# Substitutions in a nanobody against a response regulator receiver domain

The target is a response regulator receiver domain-containing protein from Tepidamorphaceae.

Target sequence: MFHVVEDDAAVADALVLMLREFDHEVRSYPDAEEFLREARLAGSDTVIVDLALPGMGGGELVRFLETIADPPRVVVISGEPQGELDRHLEGLPKLPVIRKPVDVEDLRRLF

Starting nanobody (VHH), numbered sequentially along the chain: QVQLVESGGGLVQAGGSLRLSCAASGYIISIYTMGWFRQAPGKEREGVAAMLFLNDQPLYADSVKGRFTISRDKGKNTVYLQMDSLKPEDTATYYCAAFTQLGSTDYSLHWGQGTQVTVSS

Backbone model:
Amino acid sequence: MFHVVEDDAAVADALVLMLREFDHEVRSYPDAEEFLREARLAGSDTVIVDLALPGMGGGELVRFLETIADPPRVVVISGEPQGELDRHLEGLPKLPVIRKPVDVEDLRRLF
Amino acid sequence: QVQLVESGGGLVQAGGSLRLSCAASGYIISIYTMGWFRQAPGKEREGVAAMLFLNDQPLYADSVKGRFTISRDKGKNTVYLQMDSLKPEDTATYYCAAFTQLGSTDYSLHWGQGTQVTVSS
Repeated sequence: MFHVVEDDAAVADALVLMLREFDHEVRSYPDAEEFLREARLAGSDTVIVDLALPGMGGGELVRFLETIADPPRVVVISGEPQGELDRHLEGLPKLPVIRKPVDVEDLRRLF
Repeated sequence: QVQLVESGGGLVQAGGSLRLSCAASGYIISIYTMGWFRQAPGKEREGVAAMLFLNDQPLYADSVKGRFTISRDKGKNTVYLQMDSLKPEDTATYYCAAFTQLGSTDYSLHWGQGTQVTVSS
């Protein structure tokens, strides 16, 4: 199952539609707090995280996901300039990063 | 200052049981997860079990599923790990960990001092 944590509804809807075209189960969440409250996580899941979230930032959400015993796969998405992206990723483990706008080929590489 | 205090470790024979506890104290706005990691000599630290506080979902490493049970005391910042059917390969130092919010933008991971679990054959 895919979990999409993205506060921009248009981006979230586009990701959901593209993932469903690949026959994946997918759910979206507008912020990290709703994700943490509503998601039922499994180690076979993938969590797609926007770095620029309101409230708990995407970097903090990634650090949270590293604290669980059977962690899902984590993929970061960002629409920020490269300098801001590098700053947000400072100190994080090496993770797959997809730049916005997200296209089908970016998602196909996750399969 | 946040402190995590583990208790309940010890020496037990294979097939036996132990119950670990971990209590968090200090000023904490929210706890998002509390759980257990372990590290055997010469090995990397690995996750064992975690409790997601917002939805009460327990998560387990495959190696302990069906043998270990994580639970929490609602109303206290405390988690428990019931370890049943213990095996010699469960021998390790067990660490409590918590991911917490301490301020509006202050999120951090805290570690306990560790408690030794030794399973003899």

All structures and binding effects here are computed, so experiments might show something different.

## 1. Phe99 to Met

What happens when Phe99, in the binder's CDR3, becomes Met?

Result: The variant is predicted to bind more weakly. Phe99 lies against the target's Glu60 and Phe64, while Met keeps only Phe64. The binder's Tyr32 and Tyr107 shift toward target Glu33, and its Leu109 loses target Thr67. A flexible chain may brace this region less well than a flat ring.

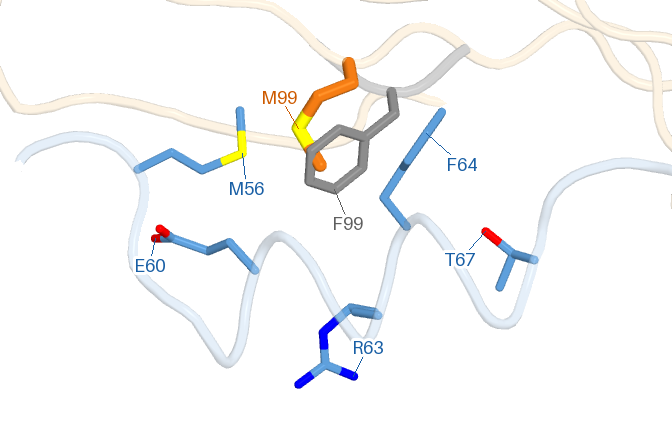
Phe99 to Met near target Glu60 and Phe64, with the old side chain gray, the new one orange and target residues blue. Dashes in these pictures mark polar contacts in a single prediction; only those that persist from model to model count as bonds in the text.

## 2. Leu54 to Phe and Phe99 to Asn

How does the binder fare with Phe replacing Leu54 in CDR2 and Asn replacing Phe99?

Result: Computed binding goes down sharply, and no reliable placement emerges. In the parent sequence, Leu54 rests on the target's helical Leu36 and Arg37. A ring might crowd that spot, and polar Asn might suit target Phe64 poorly, but the effects cannot be separated.

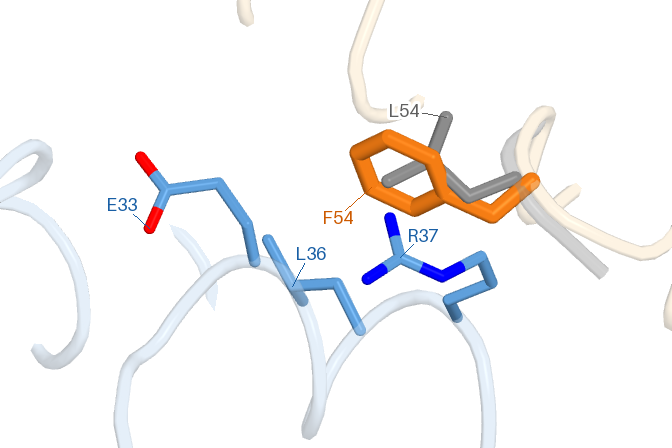
Leu54 to Phe, overlaid on the parent pose, near target Glu33, Leu36 and Arg37.

## 3. Tyr32 to Phe and Phe99 to Asp

What follows from changing Tyr32 in CDR1 to Phe, along with Phe99 to Asp?

Result: The pair is computed to be strongly unfavorable, leaving the binding geometry uncertain. Tyr32 normally covers a hydrophobic patch formed by the target's Leu36, Met56 and Phe64. Phe removes only its hydroxyl, whereas Asp99 would bring negative charge near target Glu60. Either could contribute.

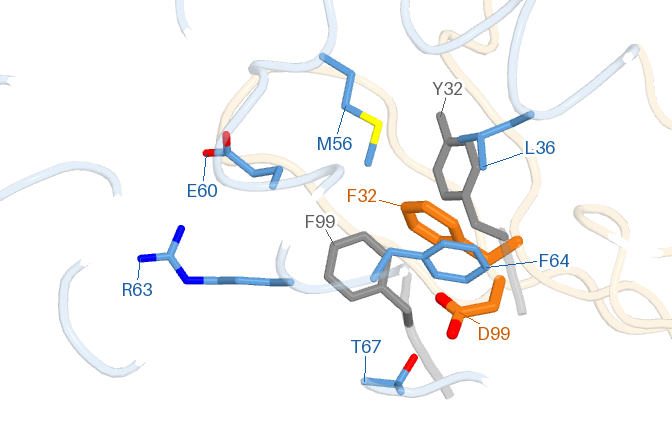
Tyr32 to Phe and Phe99 to Asp near target Leu36, Met56, Glu60 and Phe64.

## 4. Gln57 to Asp

What does Asp do in place of Gln57 in CDR2?

Result: This variant is predicted to bind far more weakly and has no dependable pose. Gln57 lies along the target's loop residues Arg40 and Leu41, hydrogen bonding to the Leu41 backbone. Asp might seem a natural partner for arginine, but it is shorter and lacks an amide donor, so it probably cannot preserve that bond.

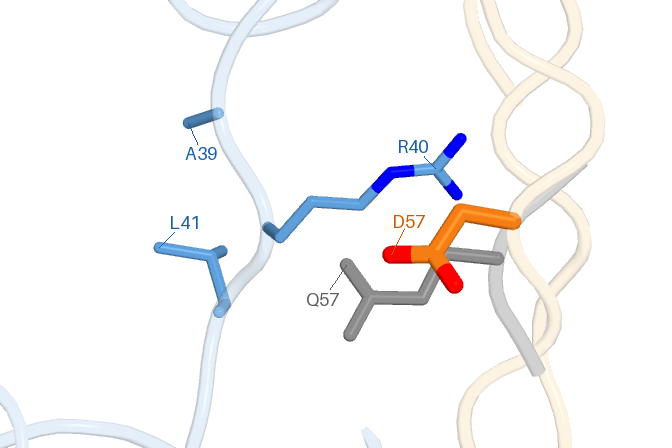
Gln57 to Asp beside target Ala39, Arg40 and Leu41.

## 5. Tyr32 to Leu

How does Leu compare with the binder's Tyr32?

Result: Leu underperforms in silico. It still touches the target's Phe64 but no longer reaches Leu36 or Met56, and the binder's Phe99 loses target Glu60. Hydrophobicity alone seems insufficient, since spanning this patch appears to take a larger side chain.

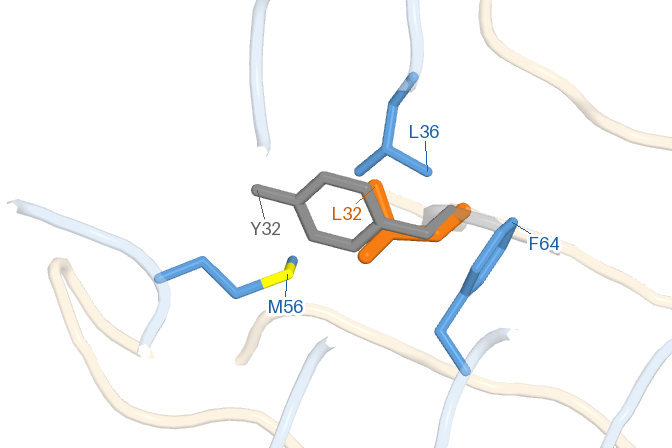
Tyr32 to Leu near target Leu36, Met56 and Phe64.

## 6. Leu54 to Ala and Tyr107 to Asp

What if Leu54 becomes Ala while Tyr107, in CDR3, becomes Asp?

Result: Computed binding drops steeply, with no trustworthy arrangement of the complex. Ala would offer little surface to the target's Leu36 and Arg37. Asp would remove the ring lying against target Met56 and Glu60 and add an acid near that glutamate. Both are plausible costs.

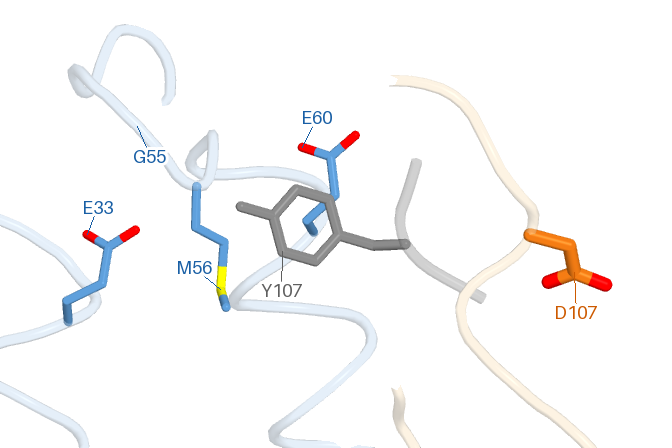
Tyr107 to Asp, overlaid on the parent pose, near target Glu33, Met56 and Glu60.

## 7. Phe99 to Tyr and Tyr107 to Val

What comes of changing both Phe99 to Tyr and Tyr107 to Val in CDR3?

Result: The variant underperforms badly in silico, and its position on the target is unresolved. Tyr99 keeps a ring but needs room for a hydroxyl, while Val107 may be too short to cover target Met56 and Glu60. Neither substitution can be singled out.

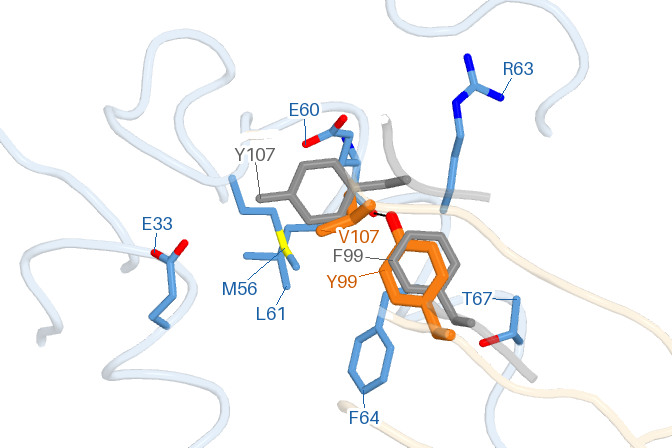
Phe99 to Tyr and Tyr107 to Val near target Met56, Glu60, Arg63 and Phe64.

## 8. Tyr32 to Phe and Phe99 to Met

How do Tyr32 to Phe and Phe99 to Met behave together?

Result: Much weaker binding is predicted. Phe32 keeps the target's Leu36 and Met56 but trades Phe64 for Glu33. Met99 touches target Glu60 and Phe64, and the binder's Tyr107 gains a hydrogen bond to Glu33. Met99 alone costs less, suggesting that the Tyr32 hydroxyl matters here, although the contacts do not explain so large a drop.

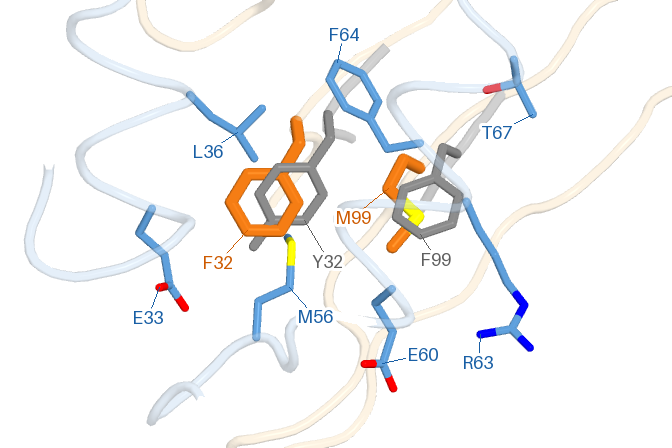
Tyr32 to Phe and Phe99 to Met near target Glu33, Leu36, Met56, Glu60 and Phe64.

## 9. Asn55 to Thr and Tyr107 to Asn

What is the effect of Thr for Asn55 in CDR2, combined with Asn for Tyr107?

Result: The combination is computed to be very unfavorable and yields no convincing complex. Asn55 hydrogen bonds to the backbone of target Ala39, which the shorter Thr may not reach. Asn107 would also give up the ring's broad contact with target Met56, so the cause remains ambiguous.

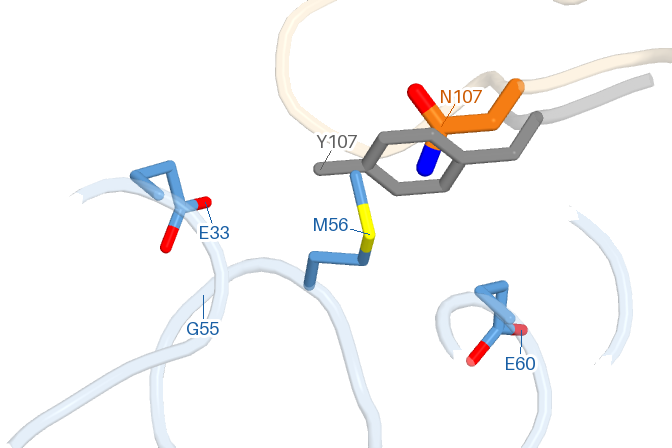
Tyr107 to Asn, overlaid on the parent pose, near target Gly55, Met56 and Glu60.

## 10. Ala50 to Leu and Tyr107 to Gln

Where does Ala50 to Leu in CDR2, paired with Tyr107 to Gln, take the design?

Result: Computed binding falls a long way, and the docking is unreliable. Ala50 touches the target's Ile68, where Leu could be too bulky. However, Gln107 also removes an aromatic ring, so this variant cannot establish a size limit at position 50.

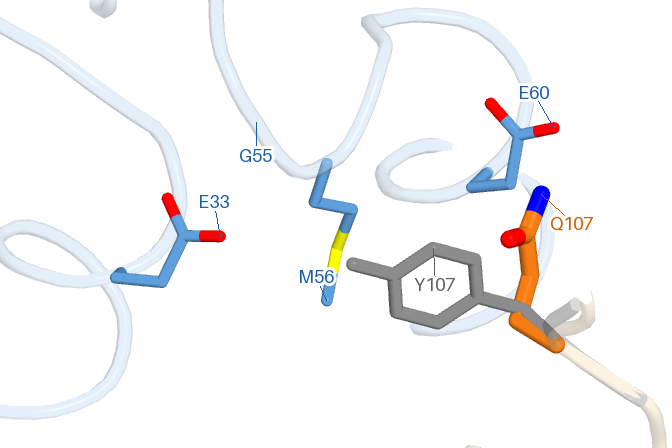
Tyr107 to Gln, overlaid on the parent pose, near target Gly55, Met56 and Glu60.

## 11. Thr33 to Ser and Ala50 to Val

What happens when Thr33 in CDR1 becomes Ser and Ala50 becomes Val?

Result: The variant is predicted to bind more tightly and becomes the parent sequence. Ser33 keeps contact with the target's Phe64, and Val50 with Ile68, though the binder's Phe99 loses target Glu60. Val may fill the space beside Ile68 better while Ser eases the fit at Phe64, but the credit belongs to the pair.

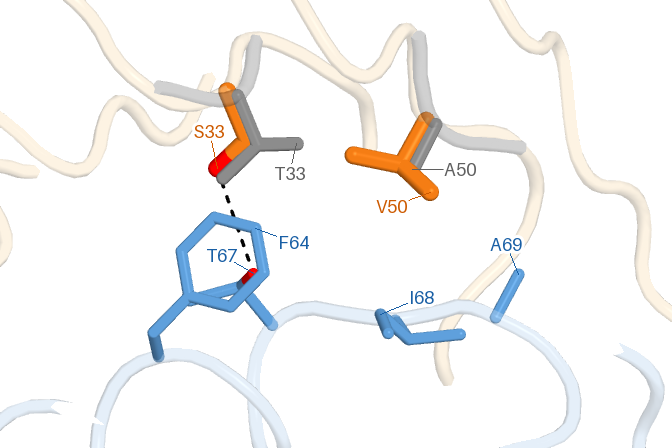
Thr33 to Ser and Ala50 to Val near target Phe64, Thr67, Ile68 and Ala69.

## 12. Leu109 to Glu

With Ser33 and Val50 in place, how does Glu compare with Leu109 in CDR3?

Result: Glu outperforms Leu in silico and is carried forward. Leu simply rests against the target's Thr67, whereas Glu hydrogen bonds to it. The binder's framework residue Phe37 also gains contact with target Ile68. An acceptor seems to suit this polar loop residue better than a hydrocarbon does.

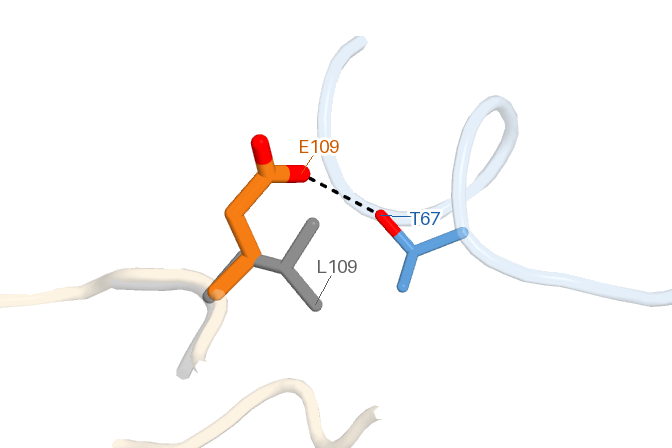
Leu109 to Glu beside target Thr67.

## 13. Gln57 to Asp and Leu59 to Tyr

In the new parent sequence, what do Gln57 to Asp and Leu59 to Tyr do to CDR2?

Result: The pair is predicted to bind much more weakly, without a well-defined pose. Leu59 sits against the target's Ile68 and Ala69, where Tyr may fit awkwardly. Yet Asp57 alone was already very costly in variant 4 and could account for this outcome.

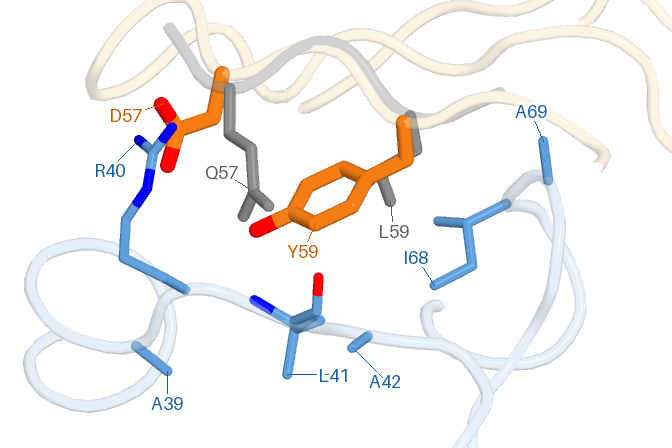
Gln57 to Asp and Leu59 to Tyr, overlaid on the parent pose, near target Arg40, Leu41, Ile68 and Ala69.

## 14. Ser30 to Arg

What does Arg do in place of Ser30 in CDR1?

Result: Computed binding stays about level, so Ser remains. Ser30 has no lasting target contact, while Arg forms a salt bridge with target Glu33, to which the binder's Tyr32 now hydrogen bonds. However, Arg30 also approaches the positive target Arg37, and the binder's Glu109 loses its bond to Thr67. The gains and losses may cancel.

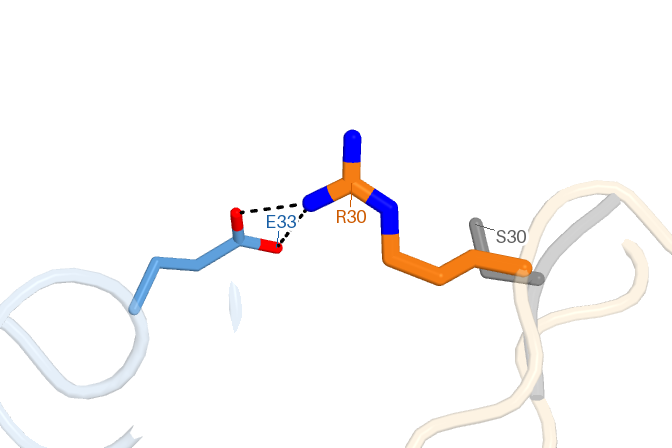
Ser30 to Arg beside target Glu33.

## 15. Phe99 to Ala

How does the binder respond when Phe99 becomes Ala?

Result: This substitution is computed to be highly unfavorable, and no credible binding mode remains. In this parent sequence, the ring nestles against the target's helical Arg63 and Phe64. A methyl group would leave that space largely empty, which supports a central role for Phe99.

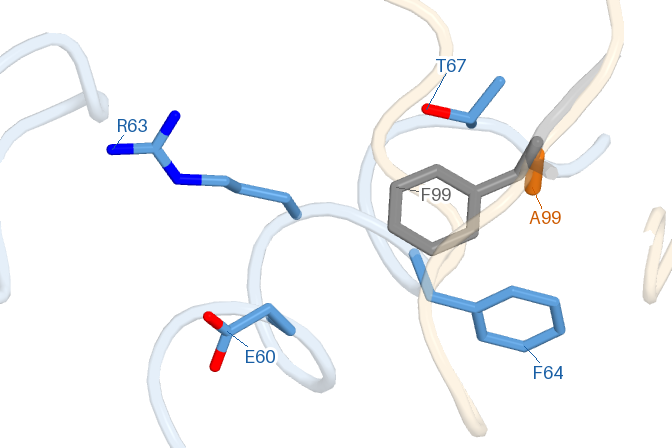
Phe99 to Ala, overlaid on the parent pose, near target Arg63 and Phe64.

## 16. Ile29 to Leu and Tyr107 to Phe

What changes with Leu for Ile29 in CDR1 and Phe for Tyr107?

Result: Predicted binding is essentially unchanged, and neither substitution is kept. Position 29 makes no consistent target contact with either side chain. Phe107 covers the target's Met56 and Glu60 just as Tyr does, suggesting that the ring matters more than its hydroxyl.

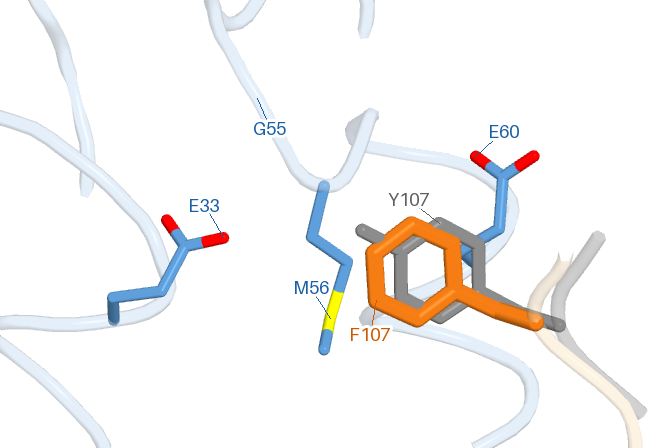
Tyr107 to Phe near target Met56 and Glu60.

## 17. Phe53 to Trp

What is the effect of replacing Phe53 in CDR2 with Trp?

Result: Computed binding goes down substantially. Neither ring touches the target consistently, yet the binder's Phe37 loses target Ile68 and its Glu109 loses the hydrogen bond to Thr67. Local contacts offer no explanation, though the larger ring may alter the loop and shift the binder.

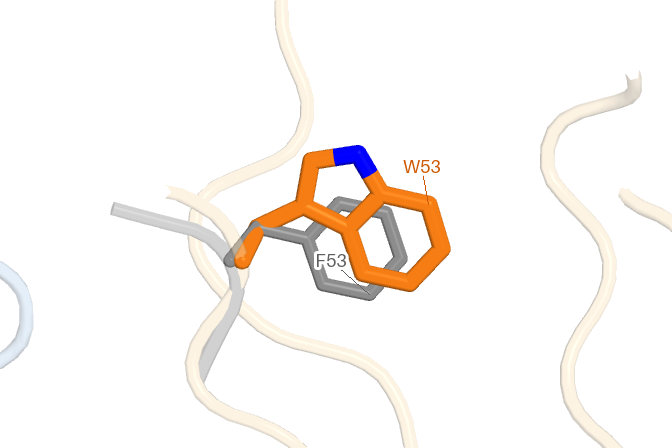
Phe53 to Trp, with the parent binder overlaid on the new pose and no target residue close enough to draw.

## What the predictions favor

The best design is variant 12, which carries Thr33 to Ser, Ala50 to Val and Leu109 to Glu. It is predicted to bind far more tightly than the starting nanobody, with a confidently modelled interface.

Final sequence: QVQLVESGGGLVQAGGSLRLSCAASGYIISIYSMGWFRQAPGKEREGVAVMLFLNDQPLYADSVKGRFTISRDKGKNTVYLQMDSLKPEDTATYYCAAFTQLGSTDYSEHWGQGTQVTVSS

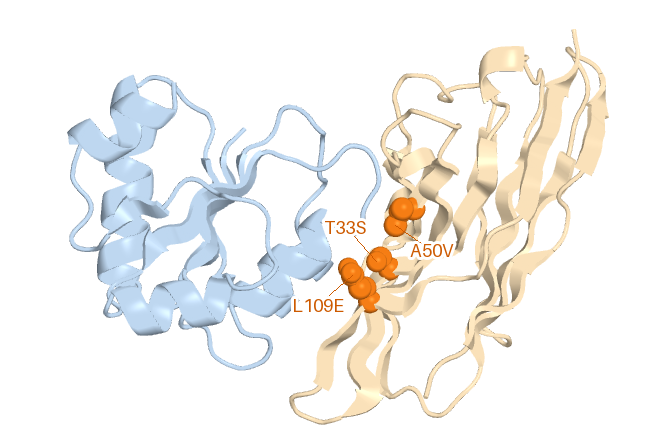
The final complex, with the target pale blue, the binder pale orange and side chains that differ from the start as orange spheres.

The predictions favor aromatic cover over the target's Leu36, Met56, Glu60, Arg63 and Phe64, supplied by the binder's Tyr32, Phe99 and a Tyr or Phe at 107. The binder's Leu52 adds contact with Phe64, and Leu54 covers Leu36 and Arg37. Small Ser33 beside Phe64 is favored together with Val50, which joins Phe37 and Leu59 around the target's Ile68.

The target's loops also offer polar partners. The modelled interface uses the binder's Asn55 and Gln57 amides at the Ala39 and Leu41 backbones, and an acceptor, Glu109, at Thr67.

The predictions argue against giving up the rings at binder positions 32 and 99, placing Asp at 57 or enlarging Phe53 to Trp. Nonaromatic residues at 107 look risky, though they appear only alongside other substitutions. A salt bridge from position 30 to the target's Glu33 brings no computed net gain.